Binding the epsilon subunit of Holospora ATP synthase

A loop phenylalanine offered a broad, greasy ring at this site on the epsilon subunit of Holospora F0F1 ATP synthase, here the target of a 70-residue helical minibinder. No experimental measurements were used: every structure and binding effect was a computational prediction.

Target sequence: MHNHSDERSFRVTLKHINQTVYSGNVFRILVPTSCGCLEISPGHCTLFQVISSGWIEVWAVEEPTSLKFLCSSGVLEVLHDQVTLNAFQLVESHQRQQVEYLLKILNLPHYEH

Starting binder: SPRLSLEELEGMSLAEVQERVEKLKREISEVLKSSDPNDPEEIQKEKIKEGDALAKELEDAMKVVRALQQ

Predicted starting complex, target first:
């Protein structure tokens, strides 16, 4: 196996207030912070990171294209090749109505997704 | 507990700010654990506002810790 499917990946769990919205093996995750986007990749050291409102992008092992989520503020932890992100609000980009509602609650501009 | 401004945090010792950081991490975790996506909309908005305030102070406190450790 040339290991693209076995290639370095790590477990990501994205939560909206005690509820798992996404869980899976991924090659990388991009998260919004006050200083810009932060990328987490396999082998990342232990980290506690404050997340700002914005877009999360996940390159999941089983998906041909990236998955996108809109979040409010929250926290991200990296420990032992496991990443847990817990946000006070979190919706997947294809959930158009929920995305528009969340943009209004967060007082954020429209997006083109 | 009341939110501290960046100026108030900058007036604290390293040990005090480090303890504050750990307290804020616990508070954010407790707010998240106590929240329910099925709560009434007003309750959810209140939790979002509380979470945003905690996240802002936590980020500020962590910046102060980094500055004091230089």
């Amino acid at each position: 196996m040339h290991n693209h499917s076995d290639e370095r990946s790590f477990r990501v769990t994205l939560k909206h207030i005690n509820q798992t919205v996404y869980s899976g093996n991924v090659f990388r995750i991009l998260v919004p912070t006050s200083c810009g986007c932060l990328e987490i990749s396999p082998g990342h050291c232990t980290l506690f990171q404050v997340i700002s409102s914005g877009w999360i992008e996940v390159w999941a092992v089983e998906e041909p294209t990236s998955l996108k989520f809109l979040c409010s503020s929250g926290v991200l932890e990296v420990l032992h090749d496991q990443v847990t992100l817990n946000a006070f609000q979190l919706v997947e980009s294809h959930q158009r109505q929920q995305v528009e509602y969340l943009l209004k609650i967060l007082n954020l501009p429209h997006y083109e997704h | 507990s009341p939110r501290l401004s960046l100026e108030e945090l900058e007036g604290m010792s390293l040990a005090e700010v480090q303890e504050r950081v750990e307290k804020l991490k616990r508070e954010i975790s407790e707010v998240l654990k106590s929240s329910d996506p099925n709560d009434p909309e007003e309750i959810q908005k209140e939790k979002i506002k509380e979470g945003d305030a905690l996240a802002k102070e936590l980020e500020d406190a962590m910046k102060v810790v980094r500055a004091l450790q230089q």

That phenylalanine was the target's F88, and I28, V31 and L32 of the binder's second helix lay against it. The following loop reached the target's I17 and Q19, while the third helix ran from target Y101 past Q89 and S73 to F48, V50 and S34. Each design was made from, and compared with, the best binder so far, called the template. Mutations always refer to the binder.

Design 1. The K25I, E41L, D52S form of the binder was predicted to grip the target far less tightly. In the template, K25 had rested against target F48, while E41 and D52 had hydrogen bonded to target Y101 and S73. The mutations removed three charges at once, but no reliable pose emerged, so the loss could not be traced to any one of them.

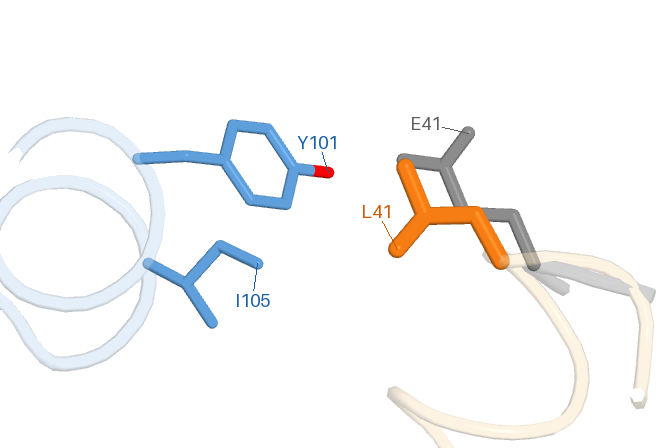
E41L is shown with target Y101 and I105, with the old side chain in gray, the new one in orange and target residues in blue. The close-ups each come from a single predicted structure, whose polar contacts are dashed; the description keeps to bonds found in a majority of the models.

Design 2. Consider K25R, D52A and E59L. Relative to the template, predicted affinity fell steeply. Alanine and leucine lack the polar groups with which D52 and E59 had bonded to target S73 and S34. Losing those bonds may have mattered, although the variant's placement was too uncertain to tell.

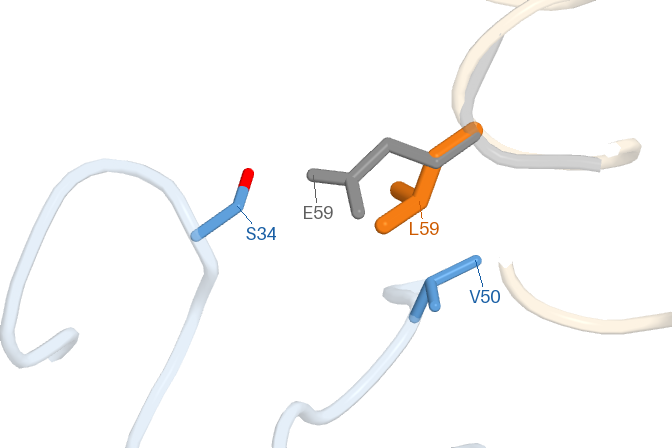
E59L is shown near target S34 and V50, with the variant laid onto the earlier design's pose.

Design 3. In the E41L, D52N variant, the modelled association was weaker than in the template. Leucine still lay against target Y101 but could not hydrogen bond to it, whereas asparagine kept the bond to target S73. Binder L58 also lost touch with target F48. The missing tyrosine bond was a plausible cost, though it was not tested alone.

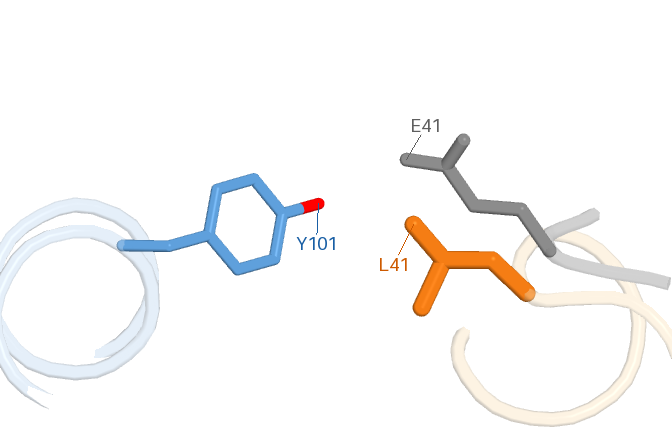
E41L is shown beside target Y101.

Design 4. The binder was altered by L32V, E41W and L58G, and its predicted grip was greatly loosened. L32 had covered target N86 and F88, E41 had bonded to Y101, and L58 had lain across F48 and V50. Valine has less reach than leucine, tryptophan is far bulkier than glutamate, and glycine has no side chain and tends to destabilize helices. Without a trustworthy pose, each remained only a possible cause.

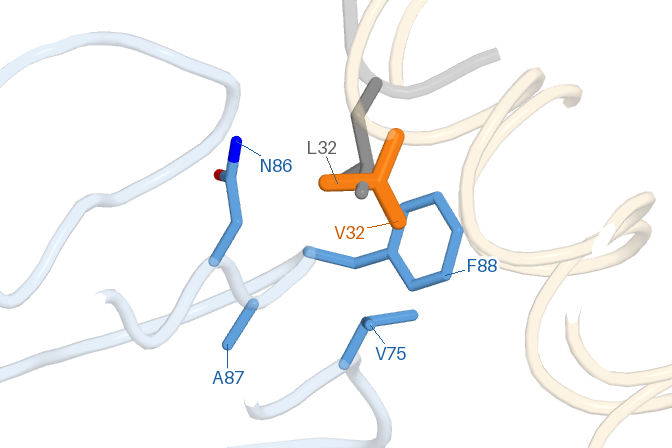
L32V is shown with target V75, N86, A87 and F88.

Design 5. The I28V, L32F, P37V form was predicted to hold the target far more tightly. Where leucine had met target N86 and F88, the phenylalanine ring also reached I17 and A87. The smaller V28 only grazed target V75 and F88, and V37 settled against target H16, whereas proline had touched Q19. The ring's wider coverage probably helped, but the three mutations shared the credit, and all entered the template.

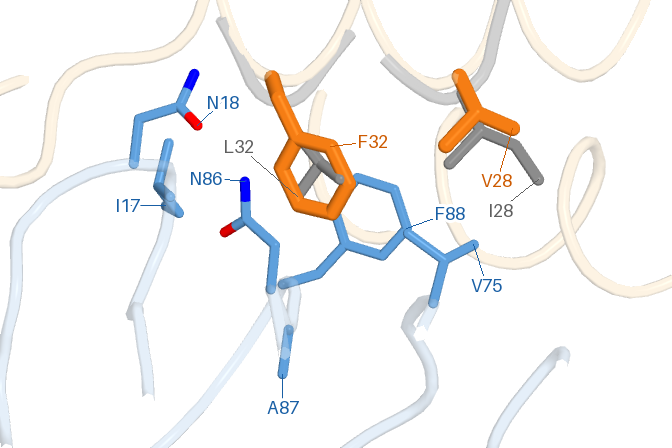
L32F and I28V are shown with target I17, V75, N86, A87 and F88.

Design 6. With E59D, the computed affinity rose above the template's. Aspartate, one methylene shorter than glutamate, kept both the hydrogen bond to target S34 and the contact with V50. Binder K63 now bonded to that serine as well, suggesting that the shorter acid let the lysine share it. E59D was carried forward.

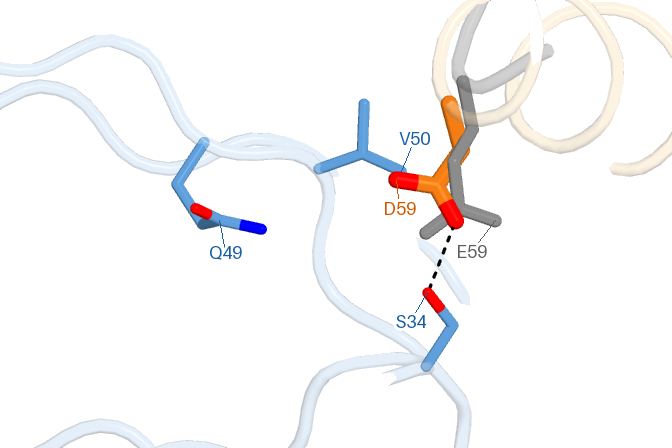
E59D is shown with target S34, Q49 and V50.

Design 7. In the K25R, D59E, K63R variant, predicted binding was weaker than in the template. R25 stayed against target F48 and added a salt bridge to target E77. E59 still met target S34 and V50, but R63 found no lasting partner, so the lysine's bond to the serine was gone. Undoing the previous gain could explain the result, and the new salt bridge evidently did not make up for it.

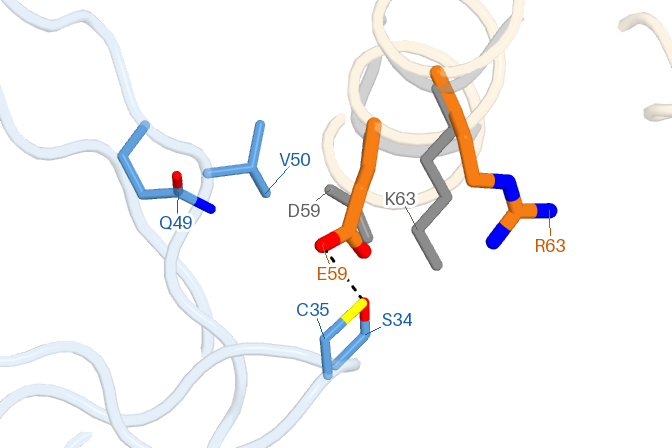
D59E and K63R are shown with target S34, C35, Q49 and V50.

Design 8. The mutation P2K left the modelled grip essentially unchanged. Neither proline nor lysine made a stable contact with the target from this loop at the binder's N-terminus, so the added charge had no evident partner. The template kept its proline.

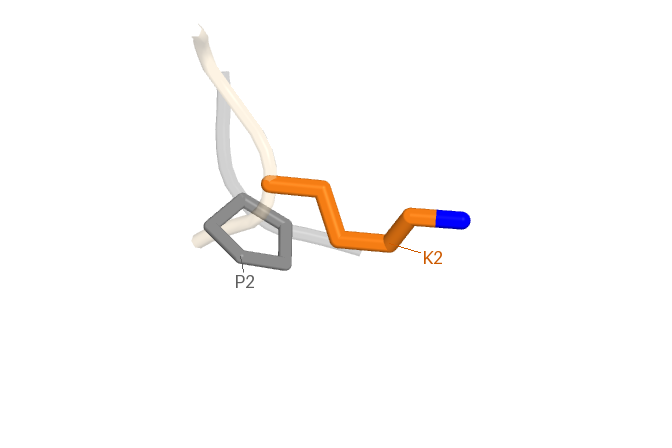
P2K is shown with no target residue close enough to be drawn.

Design 9. The F32V, S35H form was predicted to grip much less tightly. Of the target surface that phenylalanine had covered, valine retained only N86, giving up I17, A87 and F88. Histidine touched target I17 much as serine had. Binder V28 moved against target V75, but V37 lost target I17 and Q19. The missing ring seemed the likeliest cause, although S35H could have contributed.

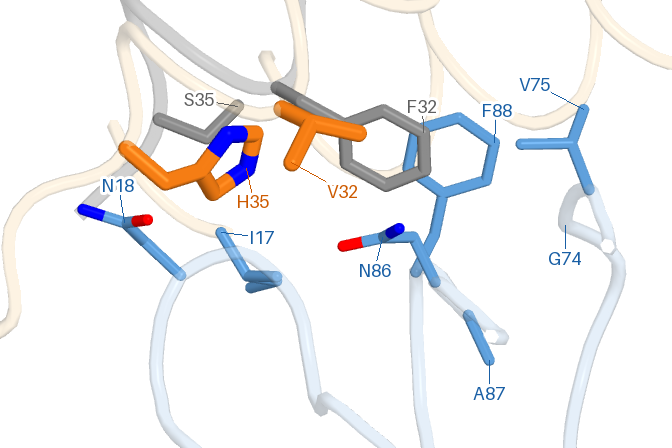
F32V and S35H are shown with target I17, N18, N86, A87 and F88.

Design 10. Consider K25Y, V28S and K45I, which together sharply lowered the expected affinity. Tyrosine took over the contact with target F48, and I45, like the lysine before it, only brushed target Y101. Serine lost valine's light touch on target V75 and F88. Elsewhere, binder F32 lost target I17, and K63 its bond to target S34. A polar hydroxyl may have been a poor neighbour for the greasy V75 and F88, but its effect was not isolated.

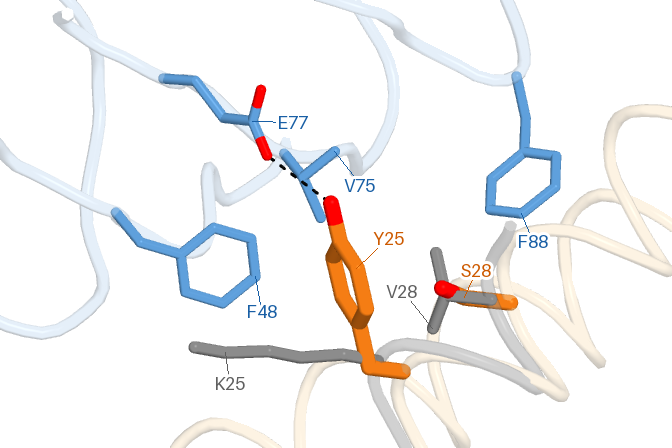
K25Y and V28S are shown with target F48, V75, E77 and F88.

Design 11. In the I48L, D52S variant, the computed association was stronger than in the template. Leucine lay against target Q89 as isoleucine had, and serine preserved the hydrogen bond to target S73. The new contacts appeared in the binder's loop, where D36 and the backbone of V37 both bonded to target N18, perhaps through a subtle reseating of the binder. Both mutations joined the template. D52S had also been part of design 1, a reminder that a combination says little about each member.

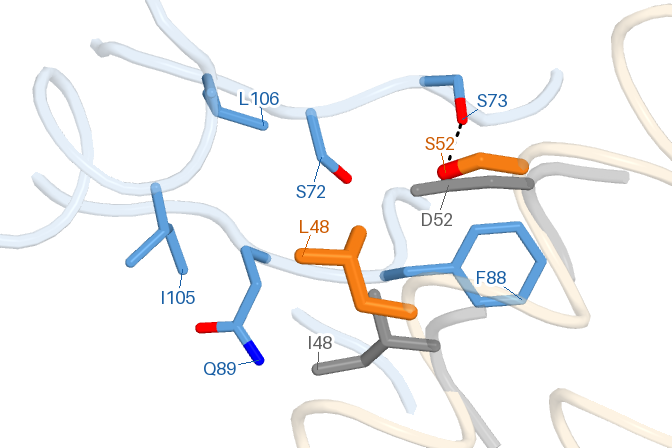
I48L and D52S are shown with target S72, S73, F88 and Q89.

Design 12. The binder was altered by G51V, and its predicted hold was severely weakened. Glycine had only skimmed target F88. Valine made faint contact with F88 and V75, yet the whole binder shifted. Binder K25 left target F48 for a salt bridge with E77, V31 lost F88, and D36 lost N18. New contacts from binder F32 to target V75, and a backbone bond between binder S29 and target N18, did not compensate. The branched side chain apparently lacked room in the original pose.

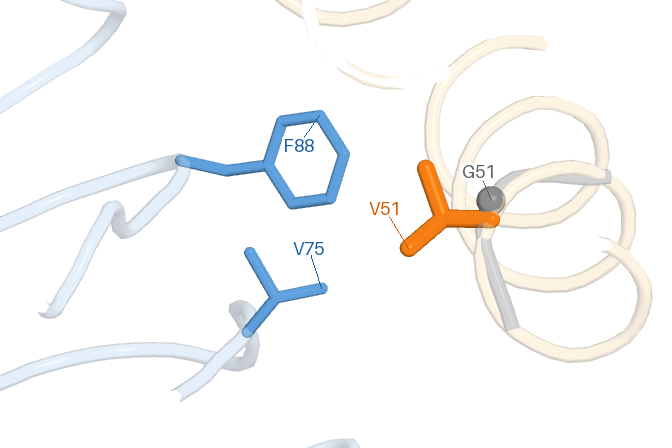
G51V is shown with target V75 and F88, with the old binder laid onto the new pose.

Design 13. The K45R form was predicted to grip about as tightly as the template. Lysine had hardly reached target Y101, whereas arginine hydrogen bonded to it and lay along target I105. These additions brought no clear benefit, possibly because ordering a long, flexible side chain offset them. K45 was retained.

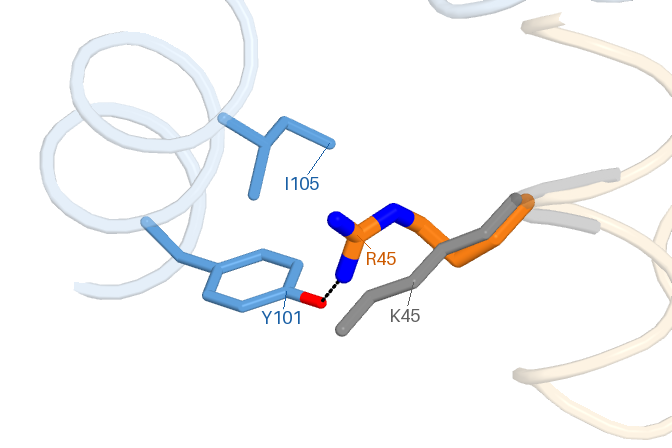
K45R is shown with target Y101 and I105.

Design 14. With S34T, computed affinity was neither clearly raised nor lowered. This serine, the binder's own S34 in the second helix, had no persistent target contact, and threonine's extra methyl group found none either. The template was unchanged.

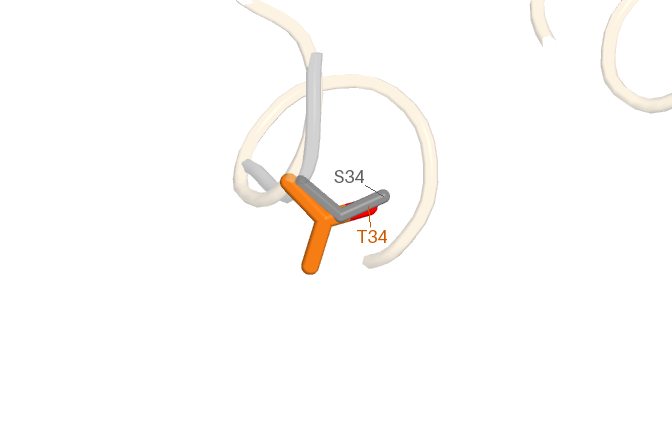
Binder S34T is shown with no target residue near enough to be drawn.

Design 15. In the K25L, F32Y variant, predicted binding was far weaker than in the template. K25 had leaned on target F48, and F32 on N86, A87 and F88. Tyrosine adds a hydroxyl that needs both space and a polar partner, and it may have found neither. No dependable pose was obtained, however, and K25L could equally have been responsible.

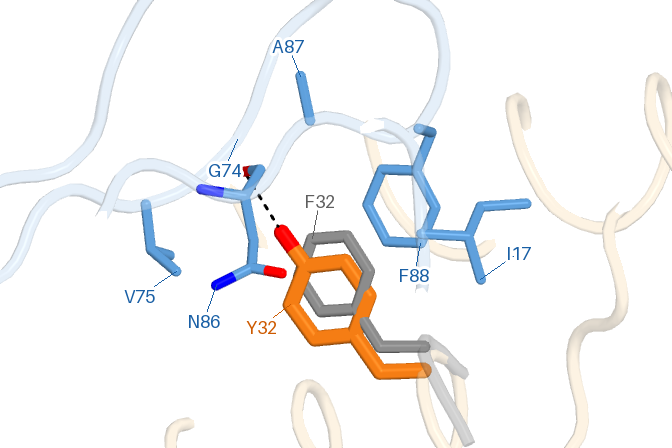
F32Y is shown with target I17, V75, N86, A87 and F88.

Design 16. Introducing K25W and K63F loosened the modelled grip. Tryptophan reached target V75 as well as F48, but phenylalanine could not replace the lysine's hydrogen bond to target S34 and made no enduring contact. The binder's loop also lost its bonds to target N18, and L58 lost target F48. The extra aromatic surface seemingly did not repay these losses.

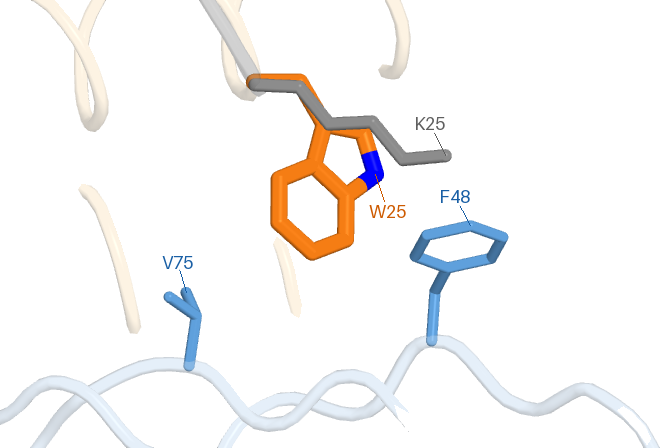
K25W is shown with target F48 and V75.

Design 17. The L48A, G51F form was predicted to hold the target less tightly. The new ring spread over target S73, G74, V75 and F88, while A48 touched F88 instead of Q89. Binder V28 gained target V75, and binder S35 and K47 gained F88. However, S35 left target I17, and the bonds from binder E41 to target Y101 and from S52 to S73 disappeared. As with valine, bulk at position 51 seemed to disturb other contacts, though L48A may have shared the blame.

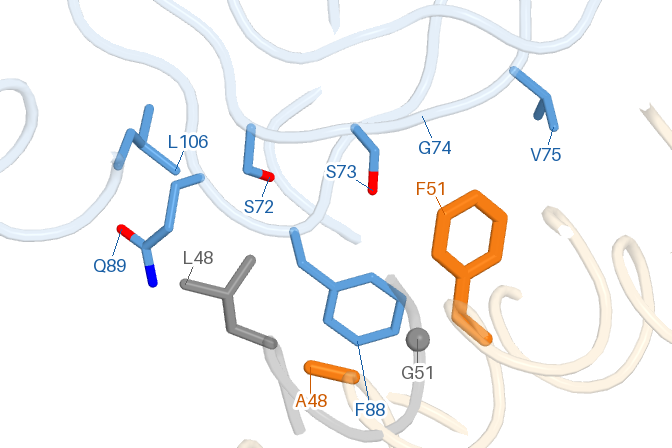
G51F and L48A are shown with target S73, G74, V75, F88 and Q89.

Design 18. Consider D59Y. Relative to the template, the expected affinity was lowered. Tyrosine lay against target S34 and V50 but did not hydrogen bond to the serine. Binder K63 lost its bond there too, and the distant loop lost its bonds to target N18. Together with the glutamate comparison, this suggested that a short hydrogen-bonding acid suited the position better than a longer or bulkier side chain.

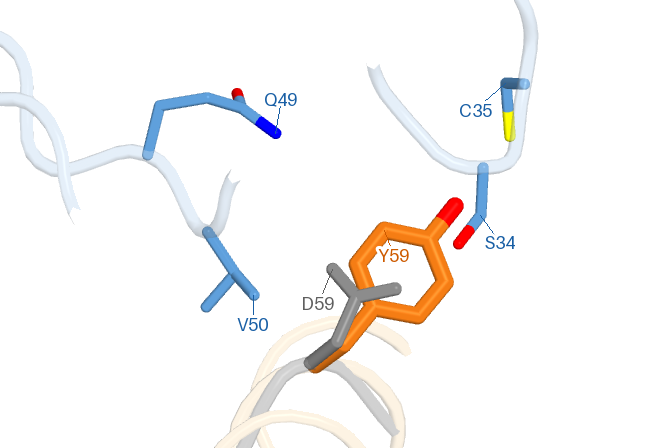
D59Y is shown with target S34, C35, Q49 and V50.

The best binder overall was design 11, carrying I28V, L32F, P37V, I48L, D52S and E59D. Its interface was modelled with confidence, and it was predicted to bind far more strongly than the starting binder.

Final binder: SPRLSLEELEGMSLAEVQERVEKLKREVSEVFKSSDVNDPEEIQKEKLKEGSALAKELDDAMKVVRALQQ

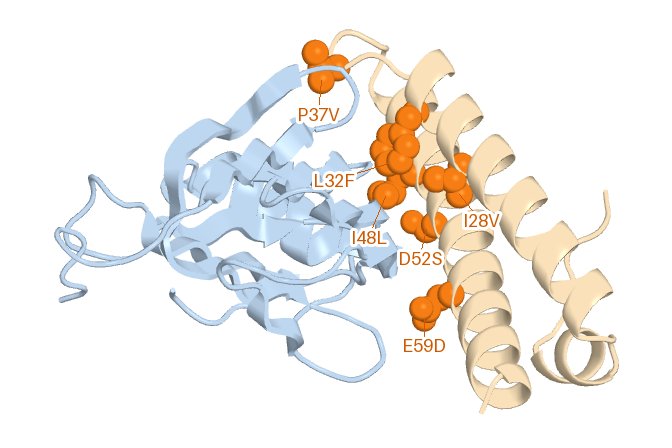
The final complex is shown with the target in pale blue, the binder in pale orange and side chains that differ from the start as orange spheres.

For this target, the predictions favored nonpolar cover for its two phenylalanines. Binder V31 and F32 served target F88, with the ring extending over N86 and A87, while binder L58, M62 and K25 served target F48. Binder L48 lay against target Q89, and V37 against H16 and Q19. Glycine was preferred at binder position 51, close to target F88.

Around these contacts, the predictions favored well-placed hydrogen bonds: binder D59 and K63 to target S34, S52 to S73, E41 to Y101, Q44 to Q89, and D36 and the V37 backbone to N18. Single mutations argued against valine at binder position 51 and tyrosine at 59. Combined mutations, less decisively, argued against valine or tyrosine at 32, replacing K25 or K63, and losing the polar group at 41. Extra contacts alone did not ensure tighter predicted binding, so the safest course appeared to be adding surface only where the existing hydrogen bonds survived.